The target is a PRC-barrel domain-containing protein from Methanobrevibacter, or possibly one domain of it. Its site spans strands and adjoining loops, where aliphatic side chains lie among acidic residues and lysines.

Target sequence: MDMNDFLDMEVIDKEGQSIGKVDTVEFNEETGTINKIVIKLDKGIFSRAKETITFDQIKNIKDVVLLNIIVDMDK

The binder is a nanobody (VHH) of 121 residues, with the starting sequence: DVQLVESGGGLVQAGGSLRLSCAASGFTFSKYNMYWGRQAPGKGREWVSFISKRGSVTAYASSVKGRFTISRDNAKNTLYLQMNNLKPEDTALYYCAKRDDSRDNPGVYSWGQGTQVTVSS

All structures and changes in binding come from computational modelling of the interface, not from measurement. Numbering is sequential along each chain, not by an antibody scheme, and residues belong to the binder unless marked as the target's.

In the starting model, N33 and Y35 of CDR1 hydrogen-bond to target E10. CDR2 surrounds target D63 and covers target I12, V64 and L66, while the framework meets target E15 and Q17. In CDR3, R99 forms salt bridges with target E10 and D42, and D101 pairs with target K21.

The binder carrying S52R is predicted to underperform the starting design. S52 in CDR2 sits against target D63 and hydrogen-bonds to it, whereas the arginine mutant cannot be placed reliably. Although its charge complements aspartate, arginine is probably too long for this close contact. S52 stays.

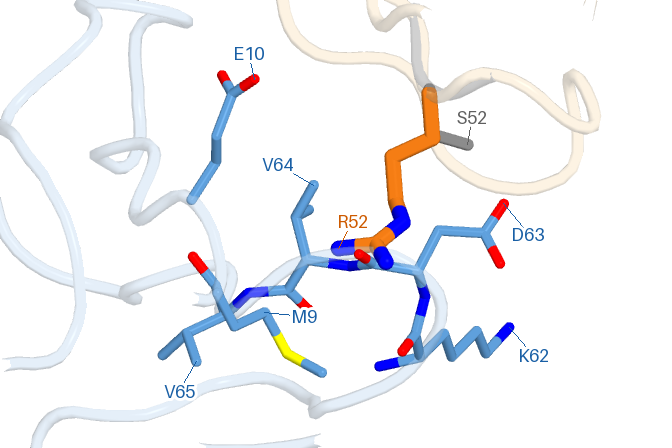
S52R laid onto the earlier design's pose near target K62, D63 and V64, with the old side chain gray, the new one orange and target residues blue. Each close-up shows one of several predicted models, with close polar atoms joined by dashes; only those that persist from model to model count as bonds in the text.

Predicted affinity after F50T and Y109W stands below that of the starting design. Beforehand, F50 rests on target I12 and V64, and Y109 hydrogen-bonds to target S18 and D42. The mutant has no dependable pose, so neither the smaller side chain at 50 nor the larger ring at 109 can be singled out. Both are dropped.

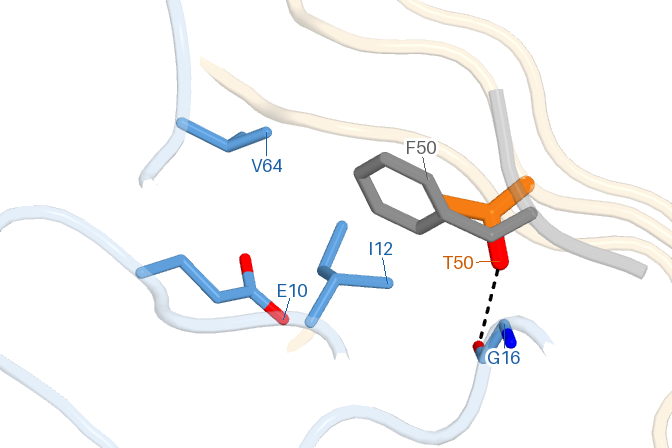
F50T with target E10, I12, G16 and V64.

With F50I, the modelled interaction with the target benefits, and this mutant becomes the best design so far. Isoleucine in this CDR2 position keeps the contact with target I12 and gives up target V64, while framework W47 gains packing against target S18. A smaller side chain that is still hydrophobic may let the neighbouring surfaces settle together.

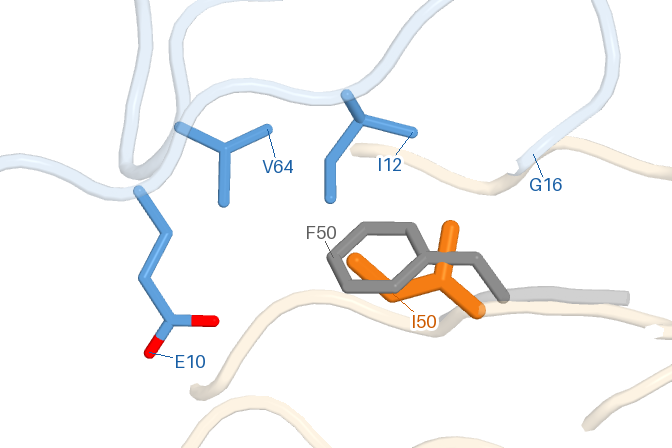
F50I with target E10, I12, G16 and V64.

Checked in silico on the F50I background, Y109H looks like an upgrade and is carried forward. Histidine in CDR3 keeps tyrosine's hydrogen bond to target S18 but not the one to target D42. R99 also ceases to lie close to the like-charged target K21, and relief of that repulsion may outweigh the lost bond.

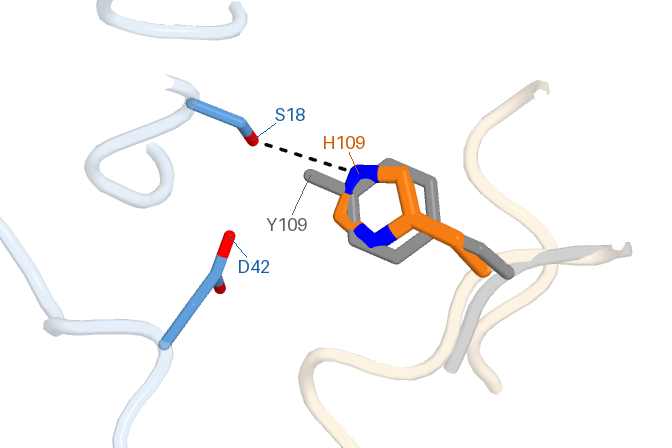
Y109H beside target S18 and D42.

Mutant D101N behaves in the model as a severely compromised binder relative to the best design so far, and is discarded. D101 forms a salt bridge with target K21, whereas asparagine makes no lasting contact. Because the two side chains are nearly the same size, the negative charge is probably what matters.

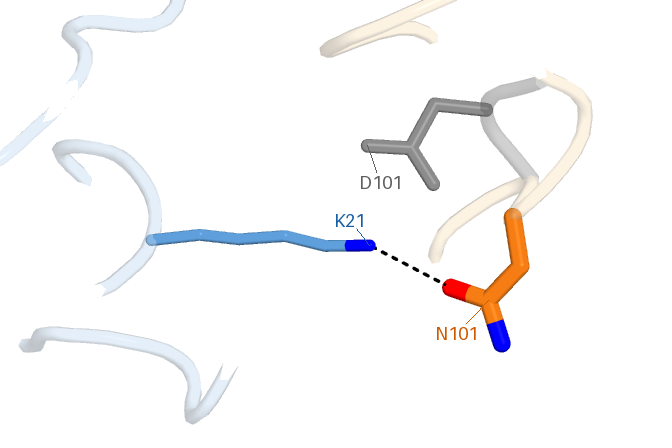
D101N beside target K21.

In silico, the A59K mutant's affinity declines sharply. A59 in CDR2 only grazes target I12, D13, G16 and L66, and no convincing pose emerges with lysine. Those light contacts may reflect a confined space with little room for a long, charged side chain. Alanine is retained.

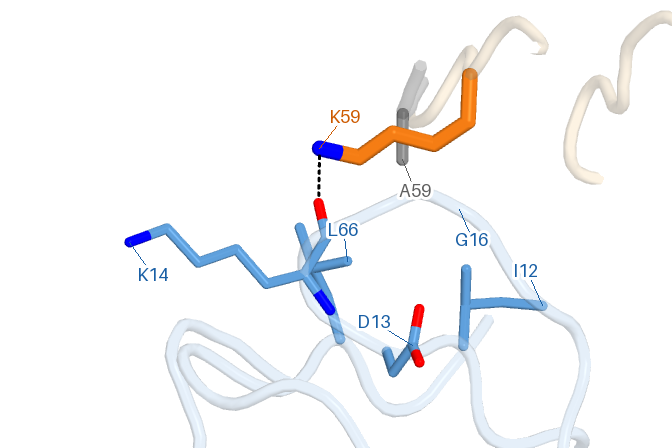
A59K among target I12, D13, K14, G16 and L66.

The binder carrying S56E and R99K is predicted to fall far short of the best design so far, and is set aside. S56 hydrogen-bonds to target D63, while R99 bridges target E10 and D42 and bonds to target S18. The mutant's placement is uncertain. Glutamate may repel target D63, and lysine may fail to span the partners of arginine's broad guanidinium group, but these effects cannot be separated.

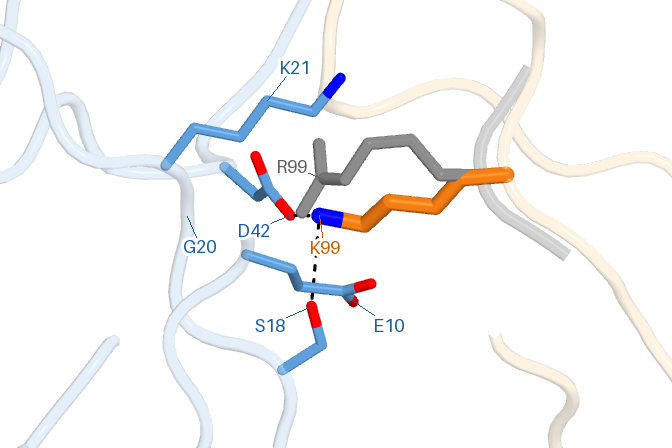
R99K with target E10, S18, K21 and D42.

Computed affinity after V108I stands about level with that of the best design so far. V108 in CDR3 has no stable contact, and the longer isoleucine reaches target I45. This extra hydrophobic contact with a loop seems to be worth little, and valine stays.

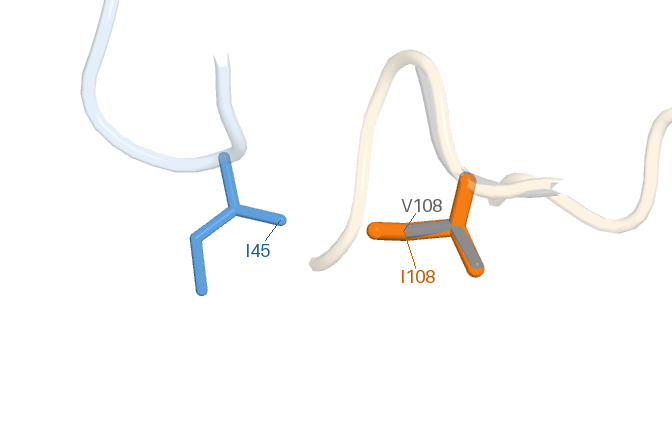
V108I beside target I45.

With Y32N and R54K together, the predicted interaction benefits, and both mutations join the best design so far. Position 32 in CDR1 has no persistent contact before or after. K54 keeps the packing and backbone hydrogen bond to target D63 but lacks arginine's salt bridge, while neighbouring K53 gains a backbone hydrogen bond to the same aspartate. CDR2 may thus cradle it better, although neither mutation can be credited alone.

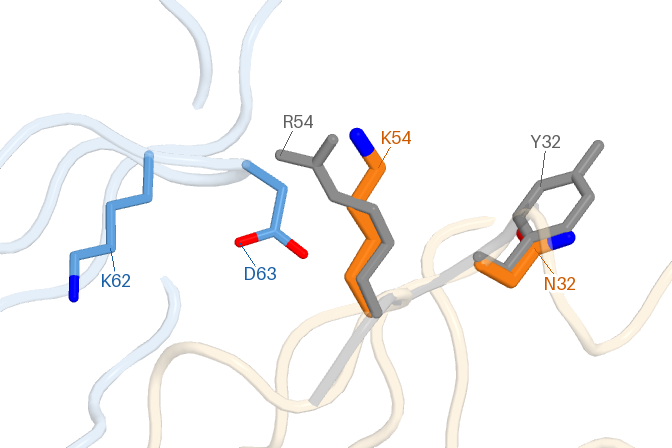
R54K and Y32N with target K62 and D63.

Checked in silico, R99H looks like a major downgrade and is not kept. Histidine still touches target E10 and K21 and hydrogen-bonds to target D42, but it loses arginine's salt bridges and its bonds to target S18 and the target G20 backbone. The S62 backbone bond to target E15 and the P106 contact with target I45 also disappear. A shorter, mostly neutral ring appears unable to tie the two acidic residues together.

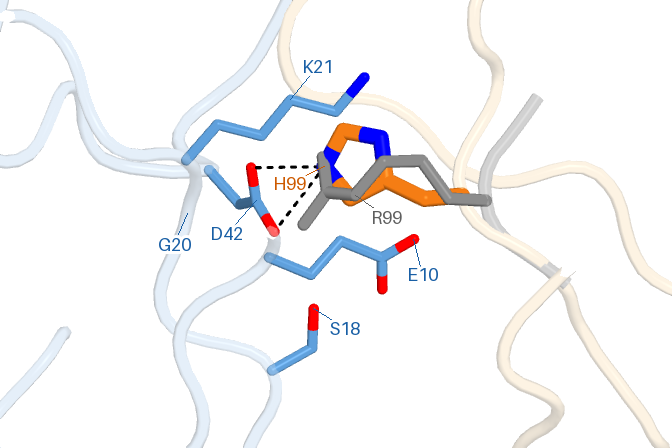
R99H with target E10, S18, G20, K21 and D42.

Mutant G107N behaves as a weaker binder in the model, so glycine remains. G107 in CDR3 just brushes target D42, while asparagine packs against it and hydrogen-bonds to the backbone of target L41. However, the S62 backbone loses its bond to target E15, and R99 its bond to the target G20 backbone. The new contacts seem to come at the expense of more useful ones.

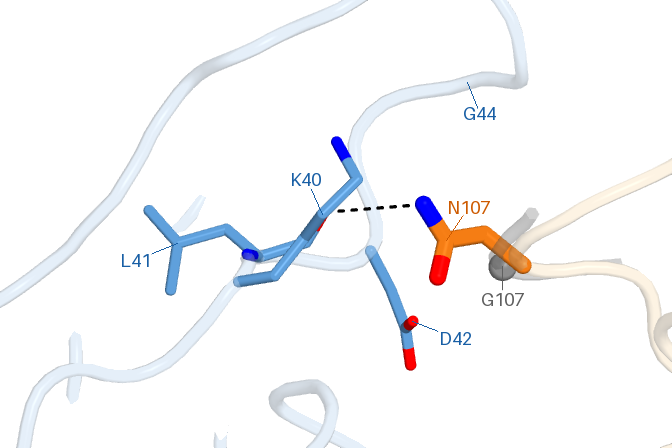
G107N near target K40, L41, D42 and G44.

In silico, the affinity of the mutant with N33E and Y35M falls steeply, and neither mutation is adopted. Both original CDR1 residues hydrogen-bond to target E10, and Y35 also bonds to target S18 and lies against target I12. The mutant yields no trustworthy pose. Placing a carboxylate beside target E10 and removing the tyrosine hydroxyl are both plausible causes.

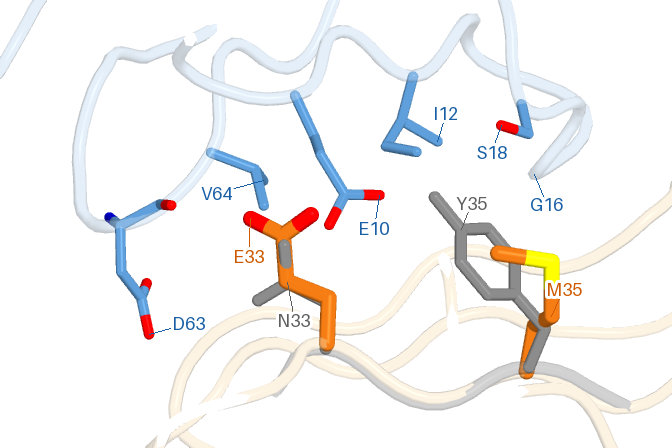
Y35M and N33E laid onto the earlier design's pose, near target E10, I12 and S18.

The binder carrying the reversion H109Y is predicted to underperform the best design so far. Tyrosine keeps the bond to target S18 and regains the one to target D42, and N105 picks up target I45, but R99 loses its bond to the target G20 backbone. As with Y109H, this suggests that position 109 matters partly through how it accommodates R99. Histidine stays.

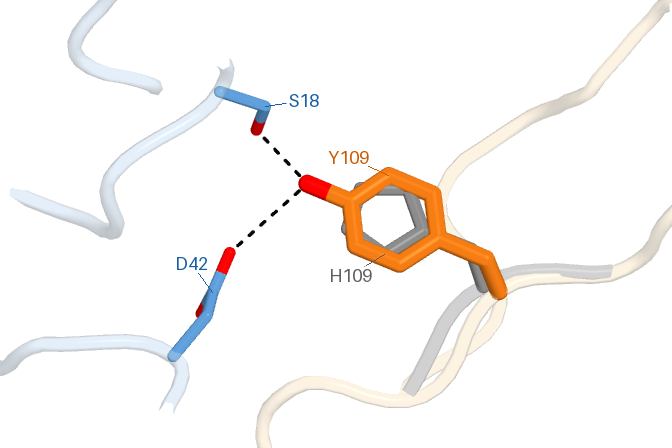
H109Y beside target S18 and D42.

Predicted affinity after D101W stands far below that of the best design so far. Tryptophan trades the salt bridge with target K21 for packing against target E10, G20 and K21. R99 gains some contacts, but N33, Y35 and W47 lose their packing against target E10, I12 and Q17, respectively. Bulk appears to be a poor substitute for the charge pair, and aspartate is retained.

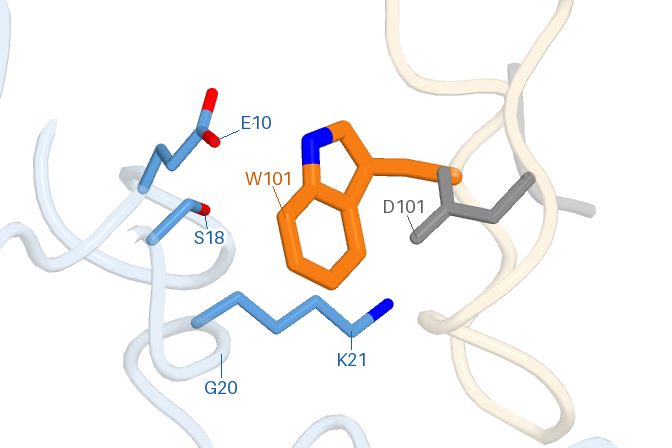
D101W with target E10, S18, G20 and K21.

With R99E, the modelled interaction suffers greatly, and the mutation is rejected. Arginine links target E10 and D42 and lies along target G20 and K21, whereas the glutamate mutant finds no well-defined binding position. A negative charge between two carboxylates would be expected to turn attraction into repulsion.

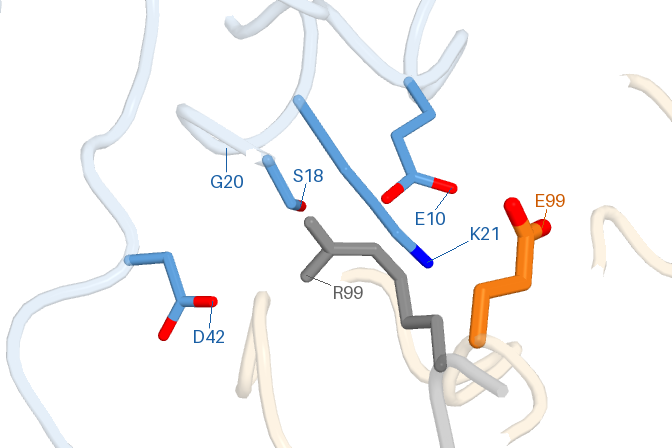
R99E with target E10, S18, G20, K21 and D42.

Checked in silico, K54R with D101Y looks like a large downgrade, and both are left behind. R54 makes the same contacts with target D63 as lysine does. Y101 exchanges the salt bridge with target K21 for a hydrogen bond to target E10, and R99 stops packing against target K21. The other D101 mutants make the lost salt bridge the likelier cause, though this pair does not isolate it.

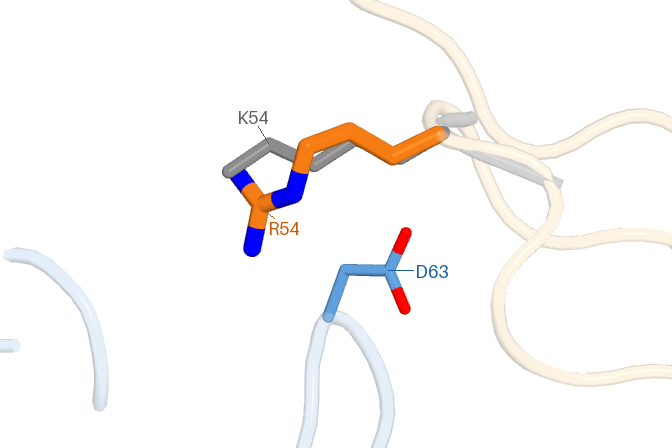
K54R beside target D63.

The mutant combining Y35K and V108Y behaves as a much poorer binder in the model and is not taken forward. K35 holds none of tyrosine's contacts with target E10, I12 and S18. Position 108, which only skimmed target I45, now packs against and hydrogen-bonds to target E10. The whole pose shifts: W47 moves from target Q17 and S18 to target G16, and R103 pairs with target D8 but approaches the like-charged target K21. Either mutation could drive this rearrangement.

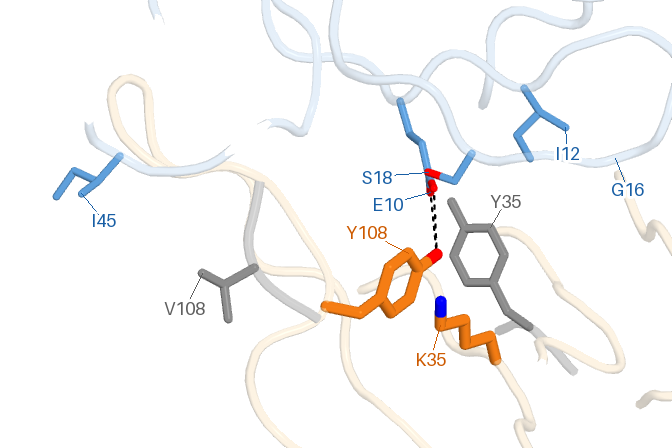
Y35K and V108Y with target E10, I12, S18 and I45.

In silico, affinity with G55L and A59L drops far below that of the best design so far, which stays unchanged. Position 55 remains in marginal contact with target D63, while L59 turns alanine's light touch into packing against target G16 and L66. S56 gains contact with target K62, but K53 loses its backbone bond to target D63 and V57 leaves target L66. Added bulk may displace CDR2, which would fit A59K, although losing the flexible glycine could also contribute.

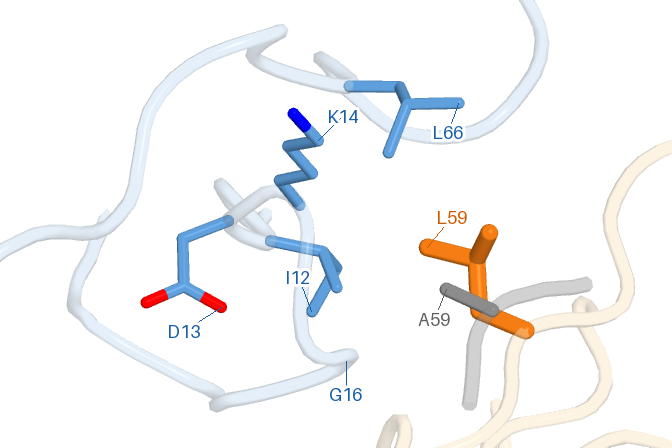
A59L among target I12, D13, K14, G16 and L66.

The binder carrying V57A is predicted to bind less well than the best design so far. V57 in CDR2 nestles against target K62, V64 and L66, whereas alanine scarcely reaches target V64. The branched side chain is probably needed to cover this largely hydrophobic patch, and valine is kept.

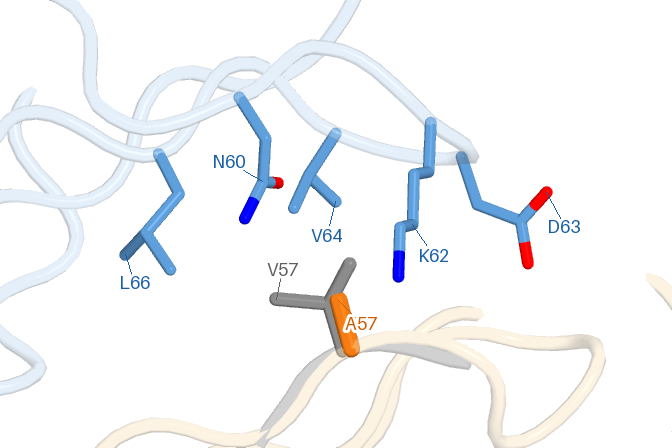
V57A near target K62, D63, V64 and L66.

The best design overall carries Y32N, F50I, R54K and Y109H. It is predicted to bind far better than the starting design, with moderate confidence in the modelled interface.

Final sequence: DVQLVESGGGLVQAGGSLRLSCAASGFTFSKNNMYWGRQAPGKGREWVSIISKKGSVTAYASSVKGRFTISRDNAKNTLYLQMNNLKPEDTALYYCAKRDDSRDNPGVHSWGQGTQVTVSS

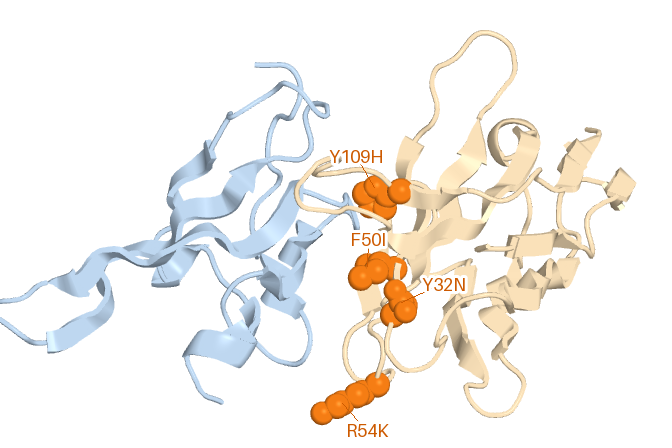
The whole final complex, with the target pale blue, the binder pale orange and side chains that differ from the start as orange spheres.

Against this target, the predictions favor matched charges in CDR3: arginine at 99 to span target E10 and D42, and aspartate at 101 to pair with target K21. Histidine is preferred over tyrosine at 109, where it bonds to target S18. In CDR1, the favored design keeps N33 and Y35 as hydrogen-bond partners for target E10, although these are only ever changed in double mutants. Framework W47, A61 and S62 contact the target loop from E15 to S18, and their substitution is untested.

In CDR2, the predictions favor small serines at 52 and 56 and backbone hydrogen bonds from 53 and 54 around target D63, with no salt bridge required there. Branched aliphatic side chains suit the hydrophobic surface, with isoleucine at 50 against target I12 and valine at 57 against target V64 and L66, while position 59 appears best kept small. The changes to avoid are removing either key CDR3 charge, adding bulk at 52 or 59, trimming V57 and placing acidic side chains beside the target's carboxylates. New contacts are not expected to help when they displace this existing network.